The target is a PilZ domain-containing protein from Methylocystaceae, and the binder is an antibody Fv. All structures here are computed, and every gain or loss in binding comes from prediction, not experiment.

Target sequence: MSTKMGELARHRALRNRFQAAHKFRIGAHVLCRIGVRAEKAPFRVTGLLPDGGSGFQYRVRGERDGVERVVTESSLEAAM

Starting antibody: VH: QVQLTESGPGLVAPSQSLSITCTVSGFSVTDDPMHWVRQPPGKGLEWLVVISVDDKKYYNSALKSRLSISKDNSKSQVFLKMNSLQTDDTAMYYCARGPVLEYWGQGTTLTVSS VL: DIELTQSPATLSVTPGDSVSLSCRASQSVSFLLHWYQQKSHESPRLLIKYISVRESGIPSRFSGSGSGTDFTLSINSVETEDFGMYFCQQNYDKRLTFGGGTKLEIK

In silico complex, binder last:
């Protein structure tokens, strides 16, 4: 029983290591356009959210307005 | 507590190369972009180079041929190398962290003199 | 490269005066314009990021404004500890540039 449970935990850990990871980490500085024709604005990543069907998602907070939003990874670029 | 500390040779002869080290603590050198900035005595700030979070490197256009930047994550260090030094490379050299340069070291003085 | 031009080069003022420092960019830098203070024999310190956002610990007498290519740092009622150099800086493209600086000095 315990040997089988330890082996299952080891297999889960290996599988998790091979899962795709978010491109940006919590605390990362990113740029994103909010709205049509808007200039890219500065944000900080505050949360990592799962793939909702169109790629990984993120909770981000605006550096200028303090407002949190949910955006897709494809809408973000690294500030540097 | 975030801390950056520059160390370098102090005095170098013309035509030689500069190697300066930034030692950091309180964060990983992979967390944010790391920059080098210099300031000649009595003059303004001149940005030199950055190594970004994705390891891309961007250089001051006028100095690109003489500059290189690298880092060693295991030592918590960032390195500046500058070749073909001349007397007008005499300056205070700073390392700085972040896309906005939120954190600065205290700087290290380089004098280029024969 | 994006050039930042600061004016005036020097401001001579009496404590209690209010002043404005100008920074003009050779092309739009969007919101990516920042201000630094450097006192004698010290490292630069970030004052204002993203045009108008004060860094933690910066007194409310400092404010930033502007857009696109024209930016202003305002100091309401200058205090004696405010004398020193002020630099604007952009990170709109990957090659950062600083303005030439404005020296704030006692009259």

The site combines strand residues H29, L31, A41 and P42 with loop residues K23, R25, E39, K40, E63, R64 and E77 through M80. Antibody residues carry H: or L: for the heavy or light chain and are numbered sequentially along each; residues without that prefix belong to the target.

At the start, H:P33, H:V50 and L:L96 surround M80, and H:P99 rests on H29 and A79. The light chain covers L31, A41, P42, E63 and R64. Each variant is compared with its parent, the best design so far.

What happens with H:P99->K + L:S30->D + L:L32->F?

Prediction: The combination is computed to be strongly unfavorable. In the parent, H:P99 lies against H29 and A79, L:S30 grazes E39 and K40, and L:L32 contacts L31. The variant has no reliable pose, so new contacts cannot be read. A long, charged lysine may fit poorly in the proline's place, but no single mutation can be blamed.

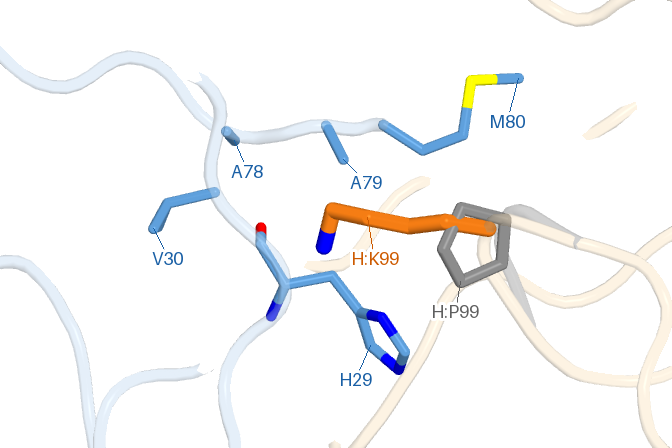
H:P99->K overlaid on the parent's pose near H29, A79 and M80, with the old side chain gray, the new one orange and target residues blue. These views use one predicted model apiece and draw its polar contacts as dashes; the text goes by what most predictions agree on, which may be fewer bonds.

How does L:S52->D in CDR-L2 compare?

Prediction: It is predicted to be neutral. The serine's hydrogen bond to R64 becomes a salt bridge, and small contacts appear with E39, K40 and M80, while L:K49 loses its salt bridge to E63. These changes may cancel, and the parent is kept.

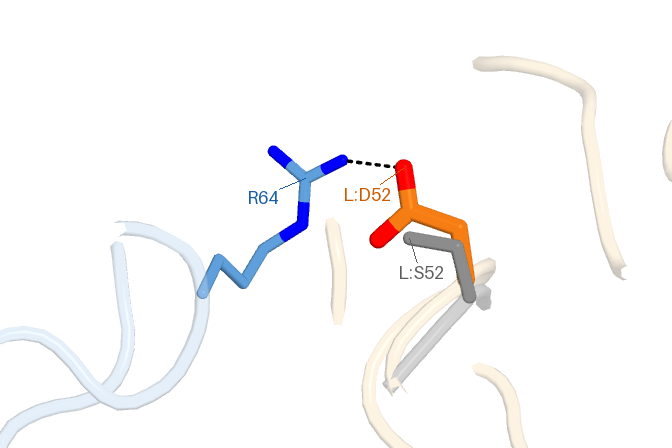
L:S52->D beside R64.

And L:S52->A, at the same position?

Prediction: This is predicted to be tolerated, with no real gain. Alanine gives up the hydrogen bond to R64 and makes no lasting contact, while L:F31 picks up E39. Since serine, aspartate and alanine rank alike, a polar link from here to R64 seems to matter little.

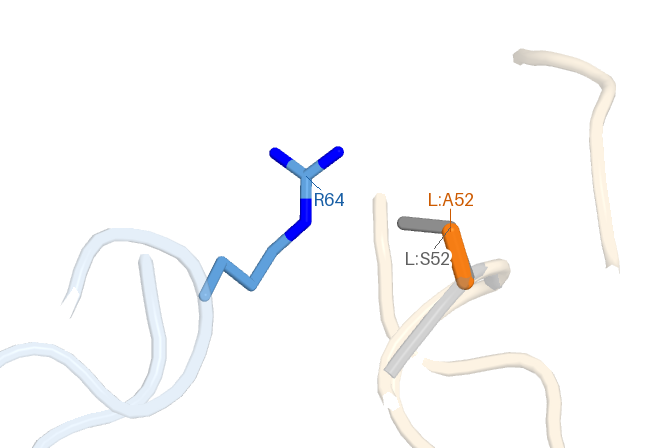
L:S52->A beside R64.

What does H:P99->S do in CDR-H3?

Prediction: It is predicted to destabilize the complex. Serine keeps the contact with H29 but loses A79, and the L:K49 salt bridge goes too. New contacts with M80, K40 and E39 do not compensate. Proline probably contributes both a nonpolar surface for A79 and a stiffer loop.

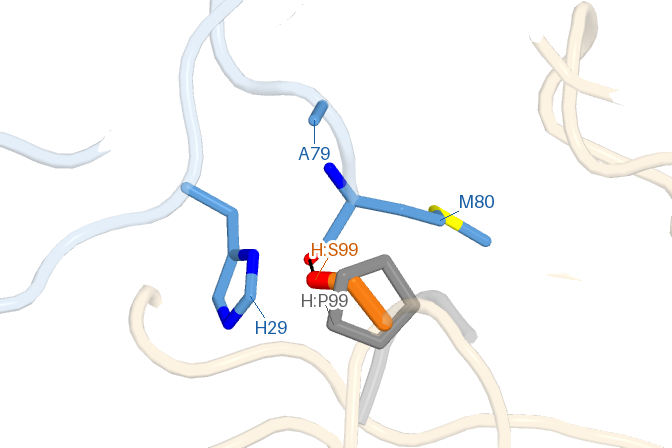
H:P99->S with H29, A79 and M80.

What follows from L:Y50->E?

Prediction: The variant ranks lower. Tyrosine lies across P42, E63 and R64. Glutamate preserves the backbone hydrogen bond to R64, but gives up that packing and puts a negative charge near E63. Neighboring light-chain contacts with A41, E63 and R64 also disappear, despite heavy-chain gains at M80 and K23. Loss of the ring and charge repulsion are both plausible causes.

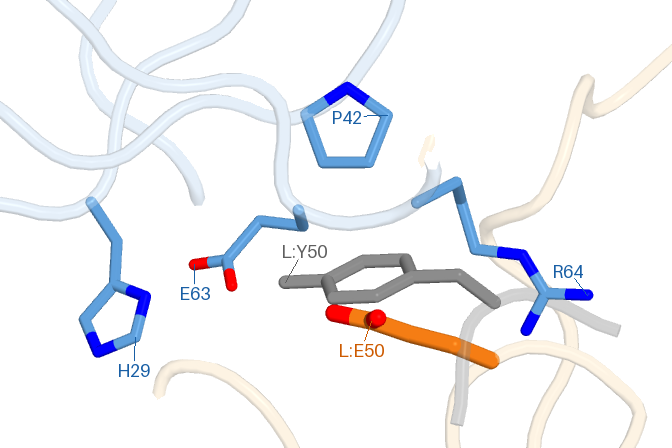
L:Y50->E among H29, P42, E63 and R64.

How does H:V53->L + L:L32->M + L:V53->I fare?

Prediction: The set is predicted to be deleterious. L:M32 still contacts L31, L:I53 still contacts R64, and H:L53 only brushes M80, where valine brushed A78 as well. L:F31 gains K40, while L:Y50 loses its backbone hydrogen bond to R64. These modest shifts do not clearly explain the drop.

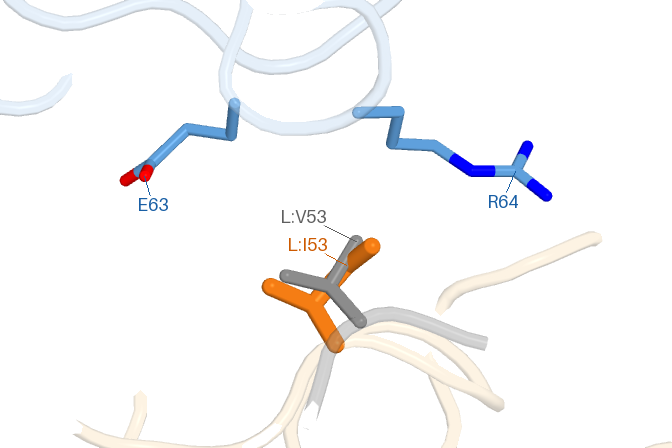
L:V53->I near E63 and R64.

What about L:Y50->R?

Prediction: It is predicted to be severely damaging. No dependable pose emerges to replace the tyrosine's contacts with P42, E63 and R64. Arginine could in principle pair with E63, but it would also sit near the positive R64. With both charges ranking below tyrosine, the likely need is for a broad, uncharged ring.

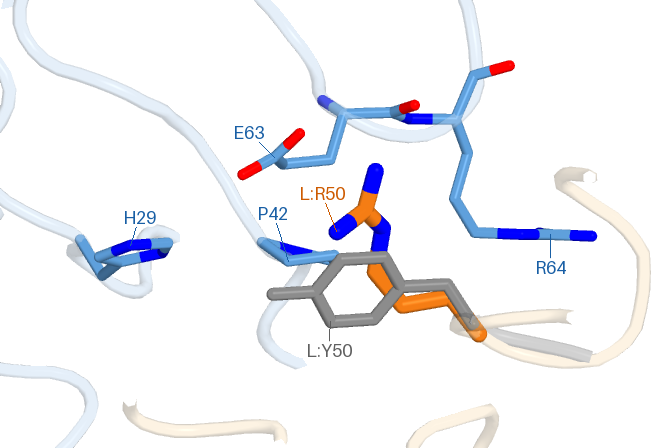
L:Y50->R overlaid on the parent's pose near P42, E63 and R64.

Where does H:P33->A + H:V50->W + H:S52->D rank?

Prediction: It ranks far lower. H:P33 and H:V50 enclose M80 in the parent, with H:S52 at the edge; the variant cannot be placed with confidence. Shrinking one wall, enlarging another and adding a charge could spoil a nonpolar pocket for methionine, though the effects cannot be separated.

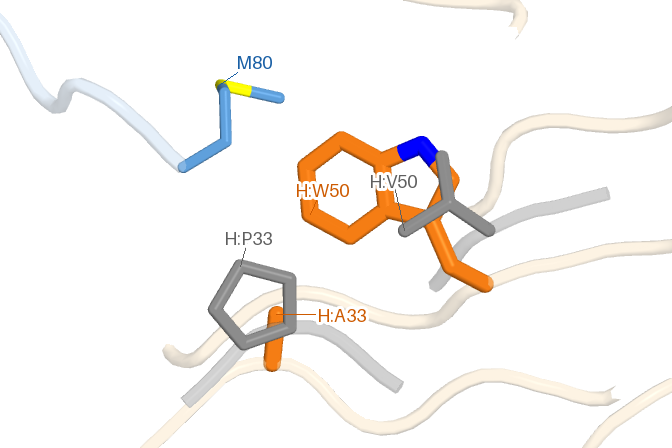
H:V50->W and H:P33->A around M80.

What comes of H:P33->G + H:P99->A + L:Y50->I?

Prediction: Together they are predicted to destabilize the complex greatly. The original side chains contact M80, H29 and A79, and the patch around R64, respectively, and the model finds no convincing arrangement without them. Replacing the prolines may loosen their loops, while isoleucine lacks tyrosine's flat face. The share of each is unknown.

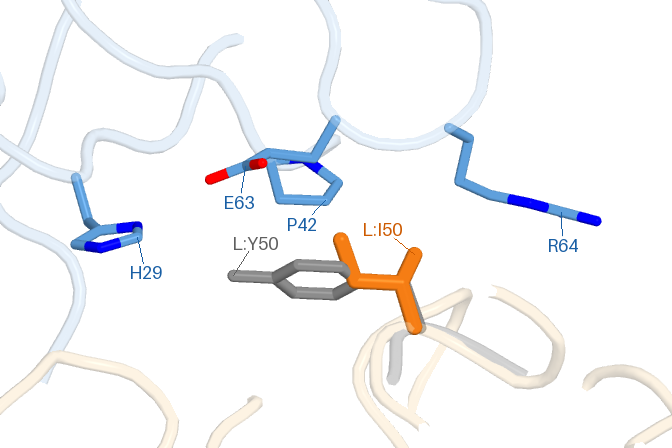
L:Y50->I with H29, P42, E63 and R64.

How does CDR-L2 respond to L:Y50->E + L:I51->E + L:S52->R?

Prediction: The result is computed to be highly unfavorable. A stretch that packs against R64, skims it and hydrogen-bonds to it becomes fully charged, and the pose is left uncertain. L:Y50->E alone costs less, so the added mutations appear to deepen the loss, perhaps by bringing L:R52 close to R64.

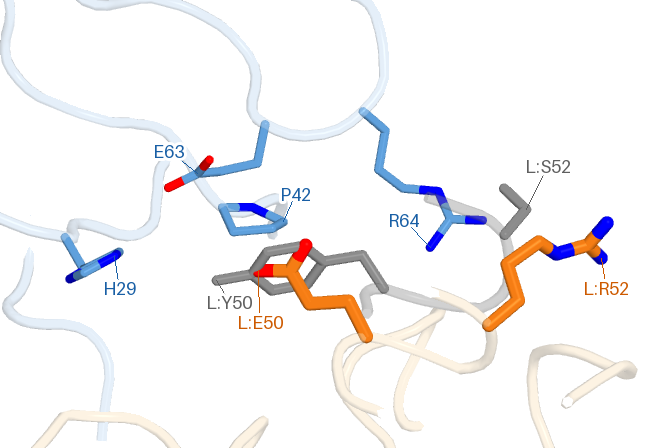
L:Y50->E and L:S52->R near P42, E63 and R64.

What is the effect of H:V53->K in CDR-H2?

Prediction: It is predicted to be damaging. Valine lightly touches A78 and M80; lysine lightly touches F24 and M80 and finds no salt bridge. Across the interface, L:F31 leaves A41 and L:Y50 loses its backbone hydrogen bond. Both variants with a longer residue here rank lower, hinting that it shifts the fit, although the local contacts say little.

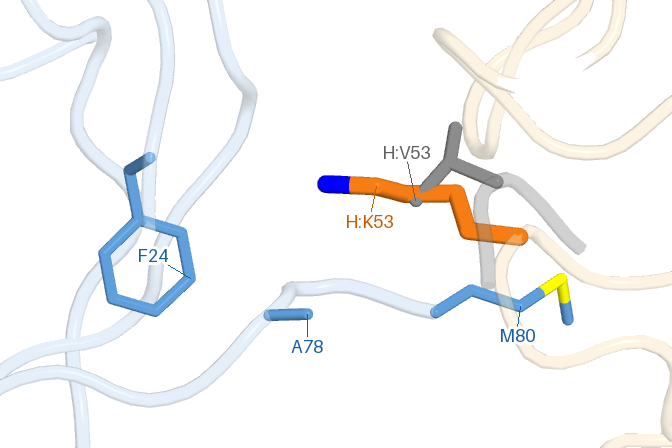
H:V53->K near F24, A78 and M80.

And if the mutations are L:L32->P + L:Y50->N + L:V53->I?

Prediction: This variant is predicted to be very deleterious. The parent's residues cover L31, P42, E63 and R64, whereas the variant yields no trustworthy pose. Proline may distort CDR-L1, and asparagine is much smaller than tyrosine. Neither is isolated, but every variant lacking L:Y50 has ranked lower.

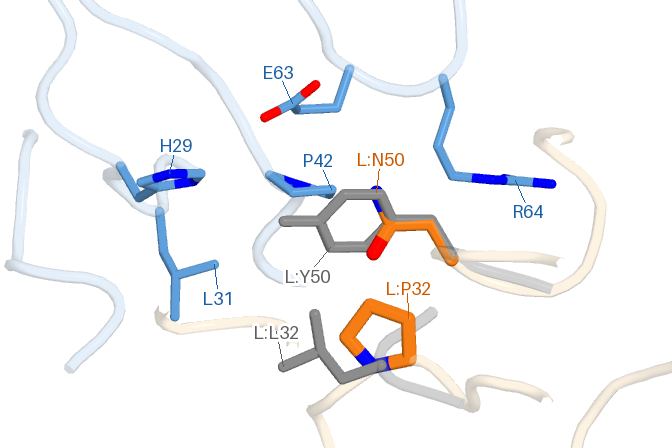
L:Y50->N and L:L32->P overlaid on the parent's pose near L31, P42, E63 and R64.

What does L:F31->Y change in CDR-L1?

Prediction: It is predicted to be neutral. Either ring lies against A41 and R64, and the added hydroxyl finds no steady partner. The starting design remains the parent.

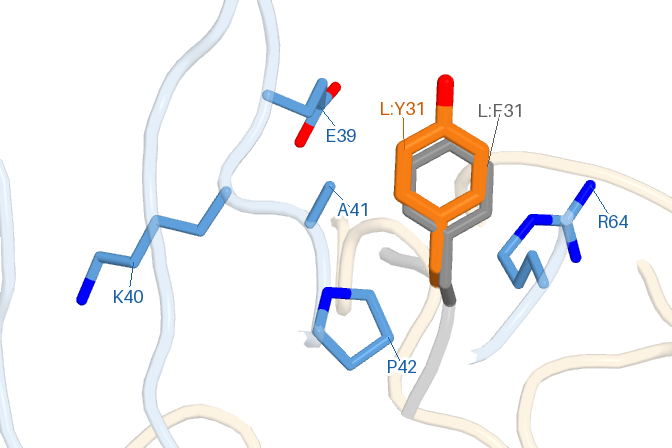
L:F31->Y with A41, R64 and neighboring residues.

What about L:L32->F on its own?

Prediction: It is predicted to stabilize the complex, and this variant becomes the parent. Phenylalanine contacts L31 as leucine does, and its larger, flat side chain may cover that nonpolar strand surface better. The contacts alone do not account for the gain, since L:Y50 loses its backbone hydrogen bond and H:E102 approaches the like-charged E63. The result also suggests that the first variant's trouble lies with H:P99->K, L:S30->D or the combination.

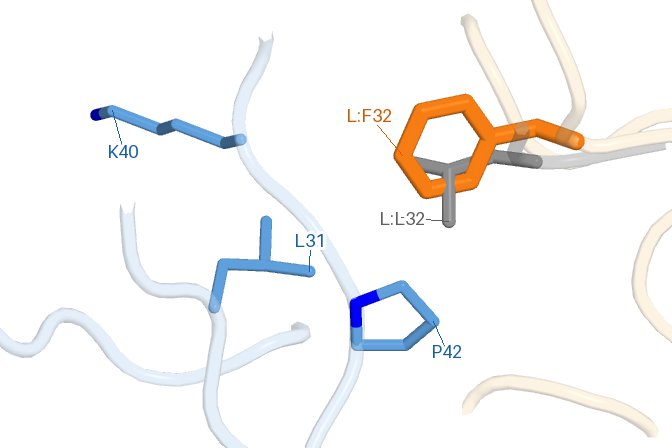
L:L32->F with L31, K40 and P42.

With L:F32 in place, what does H:S52->T + H:V100->T + L:F31->M do?

Prediction: The set is predicted to be advantageous and is carried forward. L:F31 contacts only R64 in this parent, whereas the flexible methionine reaches A41 and P42 too. H:T52 packs against M80 as the serine does, and position H:100 has no stable target contact either way.

Elsewhere, H:H35 hydrogen-bonds to the M80 backbone, H:W47 packs against that residue, and H:D54 forms a salt bridge with K23. H:E102 is no longer close to E63, though H:V53 loses a backbone hydrogen bond to M80. Broader packing may explain the gain, but no mutation can claim it alone.

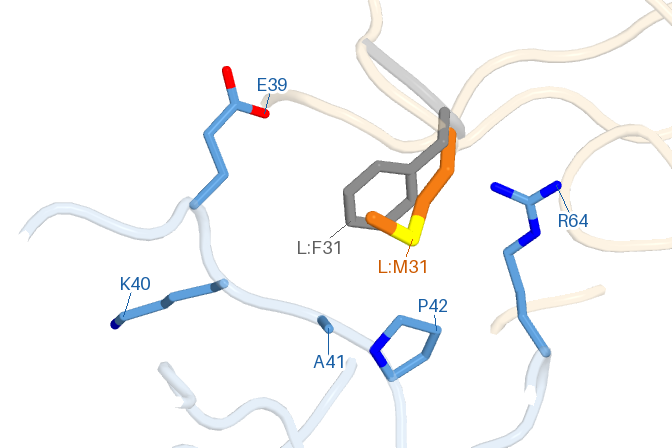
L:F31->M with A41, P42, R64 and neighboring residues.

The best design overall therefore carries H:S52->T + H:V100->T + L:F31->M + L:L32->F. It ranks far higher than the start, and its interface is predicted with confidence.

Final antibody: VH: QVQLTESGPGLVAPSQSLSITCTVSGFSVTDDPMHWVRQPPGKGLEWLVVITVDDKKYYNSALKSRLSISKDNSKSQVFLKMNSLQTDDTAMYYCARGPTLEYWGQGTTLTVSS VL: DIELTQSPATLSVTPGDSVSLSCRASQSVSMFLHWYQQKSHESPRLLIKYISVRESGIPSRFSGSGSGTDFTLSINSVETEDFGMYFCQQNYDKRLTFGGGTKLEIK

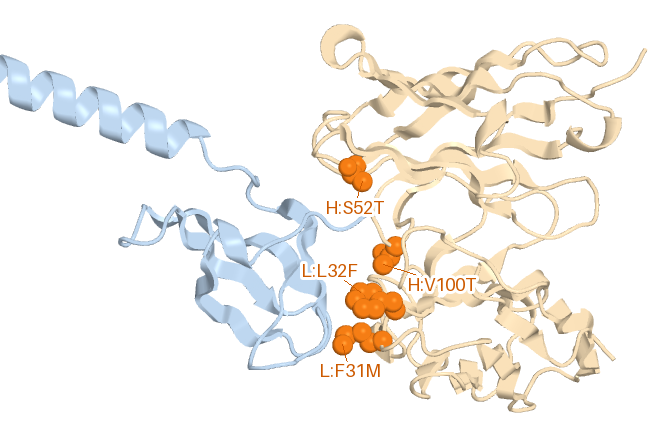
The final complex, with the target pale blue, the antibody pale orange and side chains that differ from the start as orange spheres.

So what does this target want from a binder? The predictions favor nonpolar cover in three places. M80 sits in a pocket formed by H:P33, H:W47, H:V50, H:T52, H:Y58 and L:L96. H29 and A79 are best served by proline at H:99. The surface spanning L31, A41, P42, E63 and R64 favors tyrosine at L:50 and phenylalanine at L:32, and accommodates methionine at L:31.

Salt bridges surround this packing in the final model: H:D31 and H:D32 with R25, H:D54 with K23, L:K49 with E63, and L:K94 with E77. Their separate worth is untested, and the position L:52 accepts serine, alanine or aspartate about equally.

The predictions argue against replacing L:Y50, especially with a charged residue, and against giving up H:P99 or putting lysine at H:53. With less certainty, they also discourage combining a smaller H:33 with bulk and charge around M80.